# Changing a nanobody against the LeuA allosteric domain

The target is the 2-isopropylmalate synthase LeuA allosteric (dimerisation) domain-containing protein from Nitrospiraceae.

Target sequence: MADRITLKSFHAASGTDQVPTATVELEIDGRTIVQTGTGDGPVDAVYRTIAAITQTKSTLLMYVVKAITGGTDAQGEVSVKVQEDGRTVSGHGADTDIIMASARAYLNALNKLLYLAGKQAQGEQKVNLI

Starting nanobody, numbered sequentially along the chain: QVQLQESGGGSVQAGGSLRLSCVASGSSVSIIVMDWYRQAPGKQRELVAGINSDGNTNYGDFVKGRFTISRDNAKNTVYLQMDSLKPEDTAVYYCAALVRRRSGWLDTYWGHGTQVTVSS

This is the structural model for those sequences.
Amino acid sequence: MADRITLKSFHAASGTDQVPTATVELEIDGRTIVQTGTGDGPVDAVYRTIAAITQTKSTLLMYVVKAITGGTDAQGEVSVKVQEDGRTVSGHGADTDIIMASARAYLNALNKLLYLAGKQAQGEQKVNLI
Amino acid sequence: QVQLQESGGGSVQAGGSLRLSCVASGSSVSIIVMDWYRQAPGKQRELVAGINSDGNTNYGDFVKGRFTISRDNAKNTVYLQMDSLKPEDTAVYYCAALVRRRSGWLDTYWGHGTQVTVSS
């Protein structure tokens, strides 16, 4: 299943005296969409901005980070659960940058929700054509 | 189910202006982005301009400040102001909308297109 929502780039900034911000560039079905948002931390800013771009109505239920330590190229692993219309899916992402891993995990979950919504819509269209 | 209706196309002399409109109708949808594309005979369809739900805009490189996209949310209408038109701008201009349906599905709707012809 090819992802319909992909991350092209992001820039996140935070500090003790700055509101965390994120500028996120997504590609959705070949369209590039860029938006800037804020949050309670850099990951939250990225998540809120992705939610604003995609207009998802899903709720984040779980966010878990596992640091994979060992060697010089240790990665972080992020797992999330999101829920939309009674459907719960997990998303996973890994990267040496934990903010990147977080963005990957969230988009992984949103693409799964989109896939599930597409199966429902396909069934509805077949019924309407008859 | 969203329907898109373009208007405002026509013929103008080089250096002239046109304003295209695209009205979106339908229910139970969230429009993520509305775009204008164009396609000249024998060429691939290319992005002209896009505007997302928070008002951020983007433009194809060939626009070079000559076109401005805007929207009126109360009328569900997107406009493309085209100034300093060149013969190379001759094409069919299509409105497109990426929408999030109530089911959560993302879908793209296209208008039928409106012809723009620029004479030298």

All structures and binding outcomes here are computed predictions, not laboratory observations.

## L106M

True or false: with L106M, the binder is predicted to bind less well than the starting design, our first baseline?

Result: False; it is predicted to bind better. In the binder's CDR3 loop, methionine keeps leucine's backbone hydrogen bond to target R4 and its contacts with target I5 and L114. It also reaches target I28, so a longer, more flexible chain probably fits this hydrophobic patch better. Although binder S30 loses its hydrogen bond to target Q55, this mutant becomes the baseline.

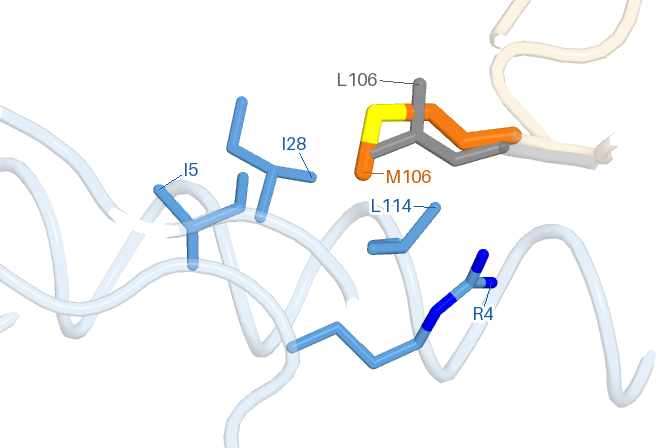
L106M is shown with target R4, I5, I28 and L114, the old side chain in gray, the new in orange and the target's residues in blue. Dashes in these pictures mark polar contacts in a single prediction; the description keeps to bonds found in a majority of the models.

## D35E + S103G

Does the D35E + S103G mutant bind more tightly or more loosely than the baseline?

Result: Far more loosely, by prediction. The binder shifts to a different pose. In CDR1, D35 had a salt bridge with target R31, whereas E35 pairs with target K112 and hydrogen-bonds to target S90 and H92. In CDR3, position 103 loses its backbone hydrogen bond to target R87. The shift cannot be assigned to either change alone, and the baseline stands.

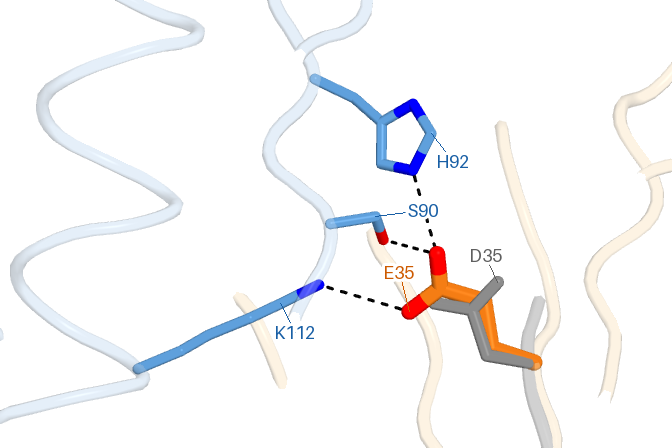
D35E is shown with target S90, H92 and K112, the old binder overlaid on the mutant's pose.

## D35E + N58K

Up, down or flat: binding after D35E + N58K?

Result: Up, in the model. This time binder E35 preserves the salt bridge and packing that aspartate made with target R31. In CDR2, N58 only grazed target T32, but lysine hydrogen-bonds to its backbone, plausibly through greater reach. Binder S53 switches its hydrogen bond from target Q55 to Q35, and binder M106 now rests against target R4. Both changes join L106M in the baseline.

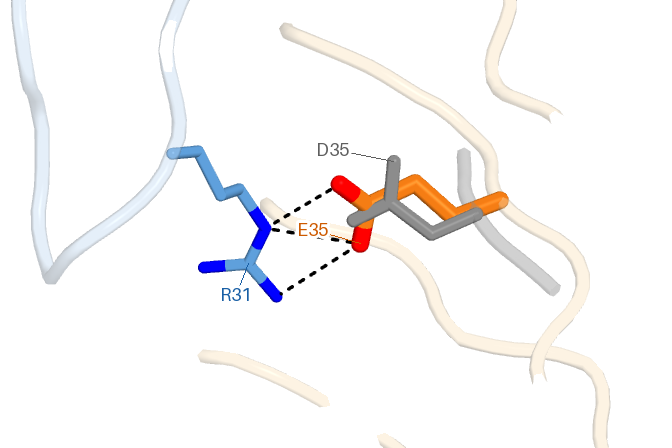
D35E is shown beside target R31.

## S53T + L98E

Does S53T + L98E favor binding or disfavor it?

Result: It strongly disfavors predicted binding. Binder L98, in CDR3, lay against target I28 and R31. The mutant docks differently, with E98 meeting target H92 and N108 and forming a salt bridge with target K112. In CDR2, T53 lacks serine's hydrogen bond to target Q35. A charge may be unwelcome in leucine's largely nonpolar seat, though the threonine could also contribute. Neither change is kept.

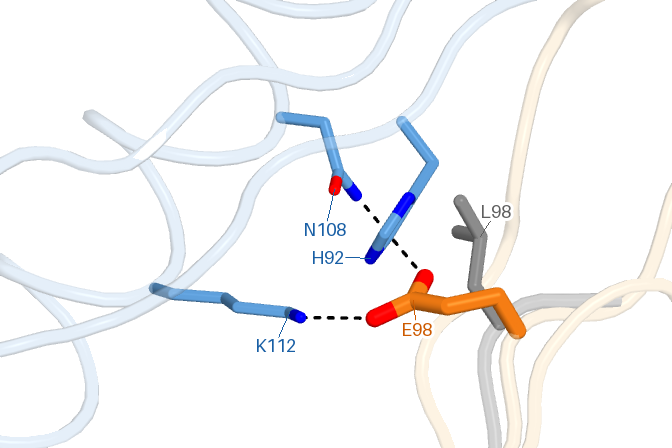
L98E is shown with target H92, N108 and K112, the old binder overlaid on the mutant's pose.

## S103G

True or false: with S103G alone, the binder no longer binds as well as the baseline?

Result: False; it is expected to bind about as well. Binder S103 only skims target D85, R87 and A117, while glycine makes a backbone hydrogen bond to R87 without clear benefit, so serine stays. This mutant differs from the earlier D35E + S103G mutant only in carrying K58, which suggests that the lysine helps hold the original pose.

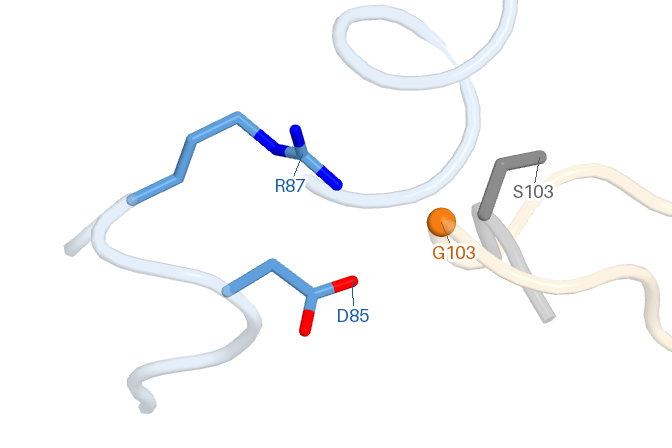
S103G is shown with target D85 and R87.

## V99A + W105V

Would the V99A + W105V mutant hold the target more tightly or more loosely than the baseline?

Result: More tightly, the model predicts. In CDR3, W105 spread across target R4, L114, A117 and G118, whereas valine contacts just A117. Binder position 99 has no lasting contact before or after. Binder R100 gains a salt bridge with target E84, perhaps because a less bulky loop settles differently.

The gain comes even though binder N52 and K58 lose their hydrogen bonds to the target backbone at V34 and T32, and binder M106 leaves target I5. Both changes enter the baseline, with their separate shares unknown.

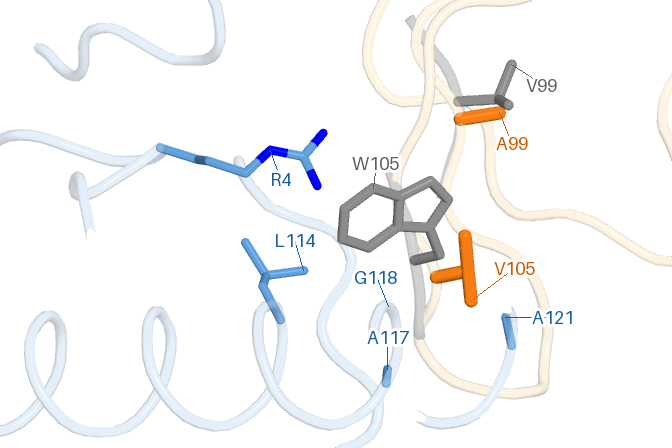
W105V and V99A are shown with target R4, L114, A117, G118 and A121.

## N52D + T108I

Is binding up, down or flat after N52D + T108I?

Result: Far down, as computed, with no reliable placement of the binder. In the baseline, CDR3 residue T108 hydrogen-bonds to target R31, and CDR2 residue N52 brushes target I33 and V34. The mutant removes the hydroxyl and adds a charge near a hydrophobic stretch of strand. A small polar residue may suit position 108 best, but either change could be responsible, and both are dropped.

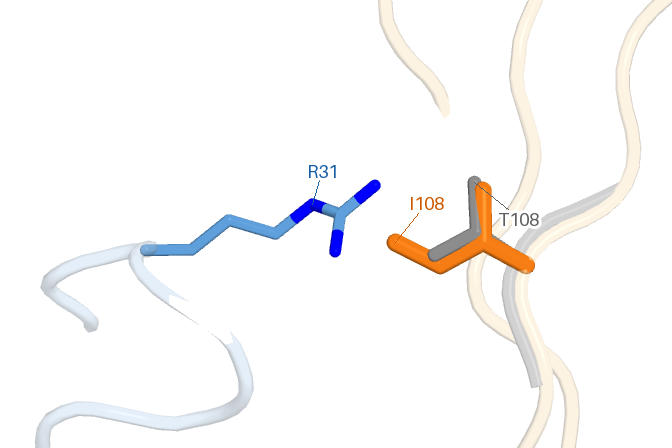
T108I is shown beside target R31, the mutant overlaid on the baseline's pose.

## D54L + L98S

Is binding favored or disfavored by D54L + L98S?

Result: Heavily disfavored in the prediction, which finds no convincing pose. Binder D54, in CDR2, had rested on target Q35, and binder L98 on target I28 and R31. Serine, like glutamate before it, is a poor substitute for leucine's hydrophobic surface. That may explain the loss, although D54L cannot be excluded. The baseline is unchanged.

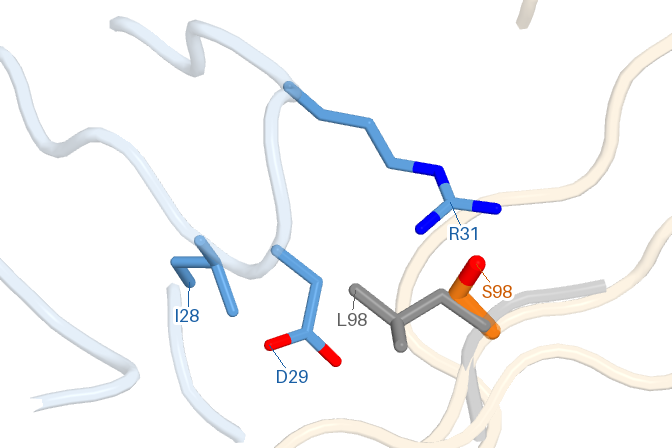
L98S is shown with target I28, D29 and R31, the mutant overlaid on the baseline's pose.

## D107E + T108Y

True or false: D107E + T108Y leaves the binder weaker than the baseline?

Result: True; it is predicted to be much weaker. In CDR3, position 107 hardly reaches target R4 with either acid. Binder Y108 still hydrogen-bonds to target R31 and also leans against it, while binder L98 loses contact with that arginine. The ring may crowd out the leucine, but the contacts do not fully explain so large a drop. The pair is discarded.

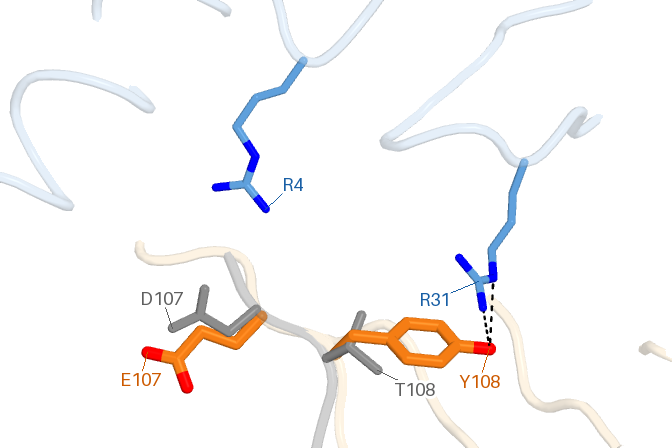
T108Y and D107E are shown with target R4 and R31.

## E35D + V105W

Does the E35D + V105W mutant, which restores two starting residues, bind more tightly or more loosely than the baseline?

Result: More loosely, in the model. Binder W105 regains target L114 and G118, and binder D35 keeps the salt bridge to target R31 but no longer packs against it. Some earlier contacts return, yet binder R100 loses its salt bridge to target E84 and binder L98 parts from target R31. Broader contact at position 105 thus need not mean better predicted binding. The baseline keeps E35 and V105.

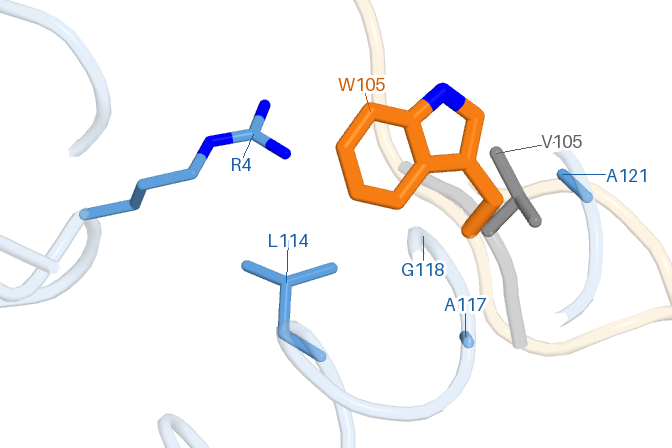
V105W is shown with target R4, L114, A117, G118 and A121.

## S30E + L98R

Up, down or flat: where does S30E + L98R take binding?

Result: Sharply down, by prediction, with no trustworthy pose. Binder S30, in CDR1, had lain against target Q55. Arginine at binder position 98 would bring a positive charge beside target R31 and the nonpolar I28. Acidic, small polar and basic replacements for L98 have now all fared badly, which points to a hydrophobic requirement, though each came with another change. Neither change is retained.

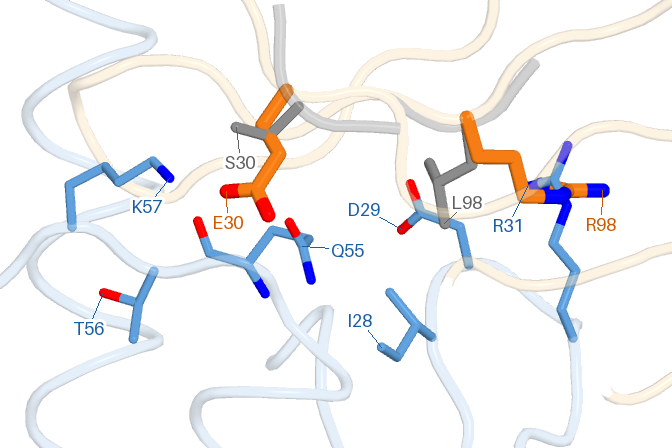
L98R and S30E are shown with target I28, D29, R31, Q55, T56 and K57, the mutant overlaid on the baseline's pose.

## V33K + G104F

Does V33K + G104F work for binding or against it?

Result: Strongly against it, according to the model, which cannot place the binder with confidence. In the baseline, CDR1 residue V33 just reaches target R31, and CDR3 residue G104 sits lightly by target E84, R87, L114 and A117. Lysine could repel the arginine, while phenylalanine could cost the loop room or flexibility. Both changes are set aside.

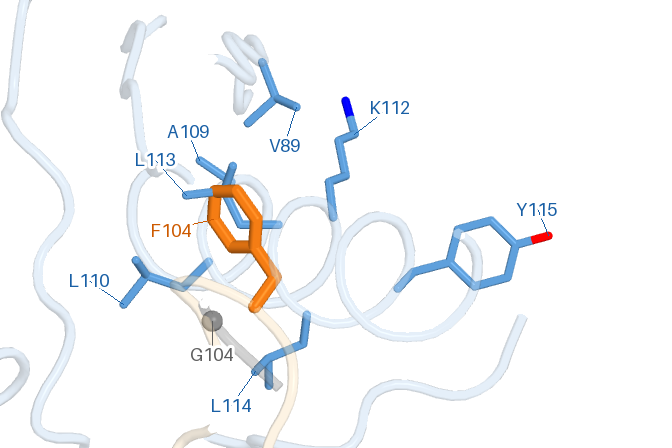
G104F is shown with target V89, L110, L113, L114 and their neighbors, the mutant overlaid on the baseline's pose.

## I31T + T108V

True or false: with I31T + T108V, binding falls short of the baseline?

Result: True; computed binding falls far short, and no dependable pose emerges. Binder I31, in CDR1, had only glancing contact with target Q55. Valine resembles binder T108 in shape but lacks the hydroxyl for bonding to target R31. Together with the isoleucine and tyrosine mutants, this suggests that both size and polarity matter there, although I31T may share the blame. The baseline holds.

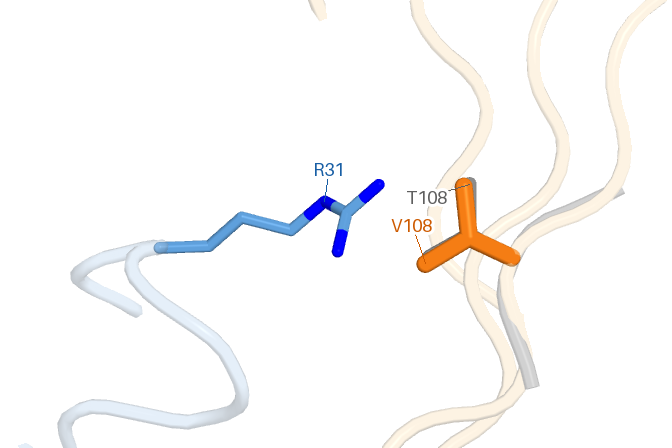
T108V is shown beside target R31, the mutant overlaid on the baseline's pose.

## R100G + G104F

Is the R100G + G104F mutant a tighter or a looser binder than the baseline?

Result: A much looser one, as modelled. Binder R100 hydrogen-bonded to the backbone of target T54 and Q55, lay along T56 and paired with E84, and glycine does none of this. Binder F104 finds target T54, T56, L110, L113 and L114, but binder M106 loses its packing against target R4 and I28. The new hydrophobic contact apparently cannot repay these losses, and the pair is not adopted.

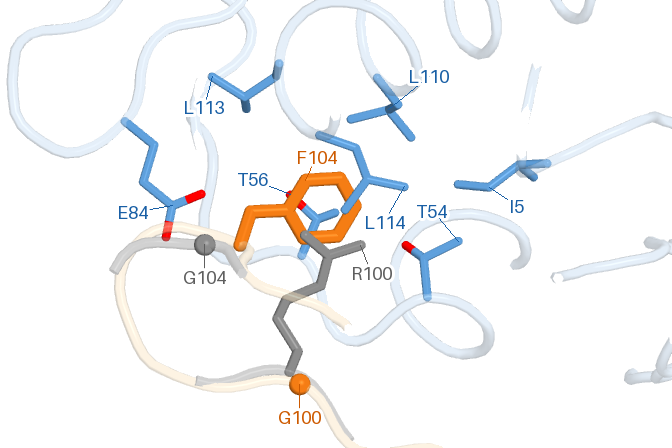
G104F and R100G are shown with target I5, T54, T56, E84, L110, L113 and L114.

## S30Y

Up, down or flat: binding with S30Y?

Result: Roughly flat, in the prediction. Tyrosine in CDR1 keeps serine's contact with target Q55 and extends to target K57. This polar target loop seems to have room for a ring while offering little reward for it. The baseline retains S30.

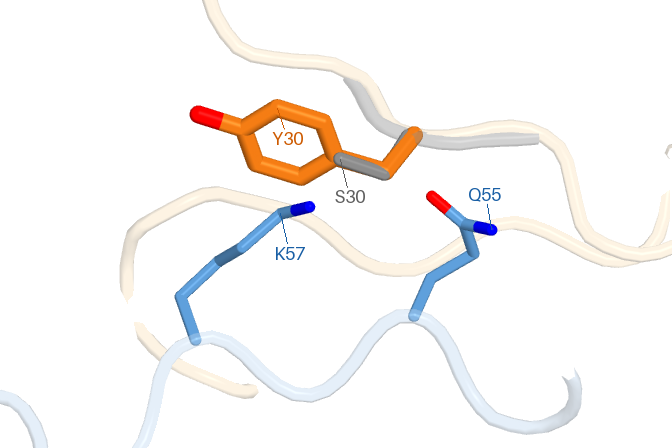
S30Y is shown with target Q55 and K57.

## S53L + G104W

Does S53L + G104W favor or disfavor binding?

Result: It greatly disfavors computed binding. Both binder positions gain contact, with L53 settling against target Q55, and W104 touching target A117 and hydrogen-bonding to target D85. However, binder R100 loses its hydrogen bond to target T54, binder S103 loses its own to target R87, and binder V105 leaves target A117. As with phenylalanine, bulk at position 104 may distort CDR3, though no mutant isolates that effect. Neither change is kept.

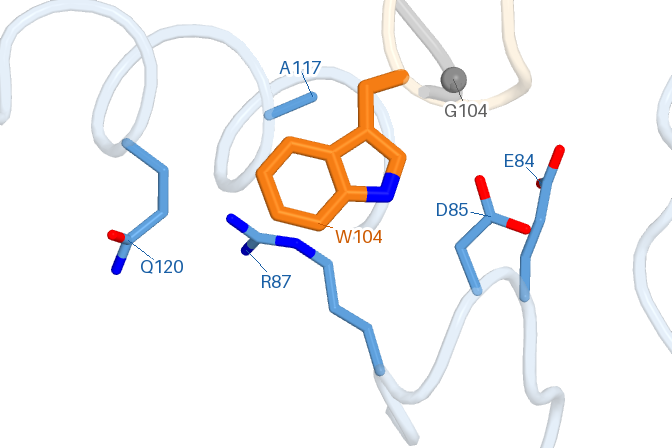
G104W is shown with target E84, D85, R87, A117 and Q120.

## V105Q

True or false: with V105Q, the binder binds less well than the baseline?

Result: False; predicted binding is about the same. Glutamine keeps valine's contact with target A117 and reaches A121, a turn further along the target helix. Binder position 105 therefore appears to accept a polar side chain about as readily as a small nonpolar one. V105 stays.

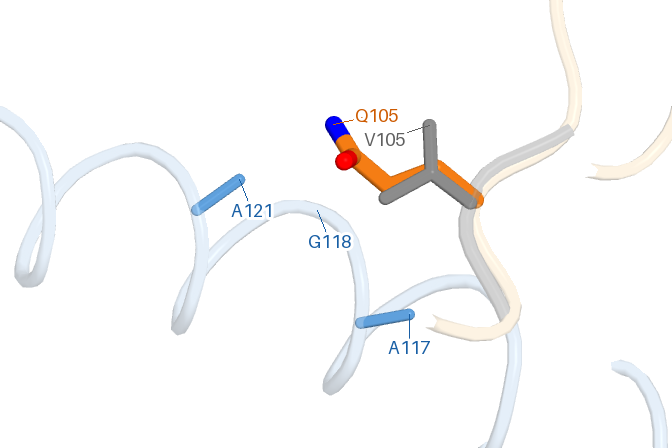
V105Q is shown with target A117, G118 and A121.

## The best design

The best design carries D35E + N58K + V99A + W105V + L106M. It is predicted to bind far better than the starting nanobody, with a confidently modelled interface.

Final sequence: QVQLQESGGGSVQAGGSLRLSCVASGSSVSIIVMEWYRQAPGKQRELVAGINSDGNTKYGDFVKGRFTISRDNAKNTVYLQMDSLKPEDTAVYYCAALARRRSGVMDTYWGHGTQVTVSS

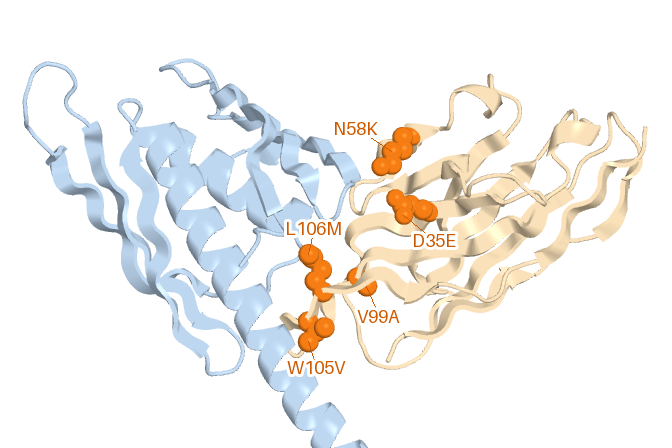
The whole final complex is shown with the target in pale blue, the binder in pale orange and the side chains that differ from the start as orange spheres.

## What does this target want from a binder?

The predictions favor surrounding target R31 with an acid at binder position 35, a hydrophobic leucine at 98 and a small hydrogen-bonding threonine at 108. They favor methionine at binder position 106, against target R4, I28 and L114, and arginine at 100, linking the target backbone at T54 and Q55 to E84. Binder S30, I32 and D54 add packing around target T54, Q55 and Q35, and the backbone of binder S103 bonds to target R87. Lysine at binder position 58 appears helpful, although its hydrogen bond does not persist.

The model tolerates tyrosine at binder position 30, glycine at 103 when K58 is present, and either valine or glutamine at 105, where it leans away from tryptophan. It disfavors polar or charged residues at 98, aromatic bulk at 104, and replacing binder R100 or T108. These cautions all rest on paired changes, so they are firmest where the pattern recurs, at binder positions 98, 104 and 108.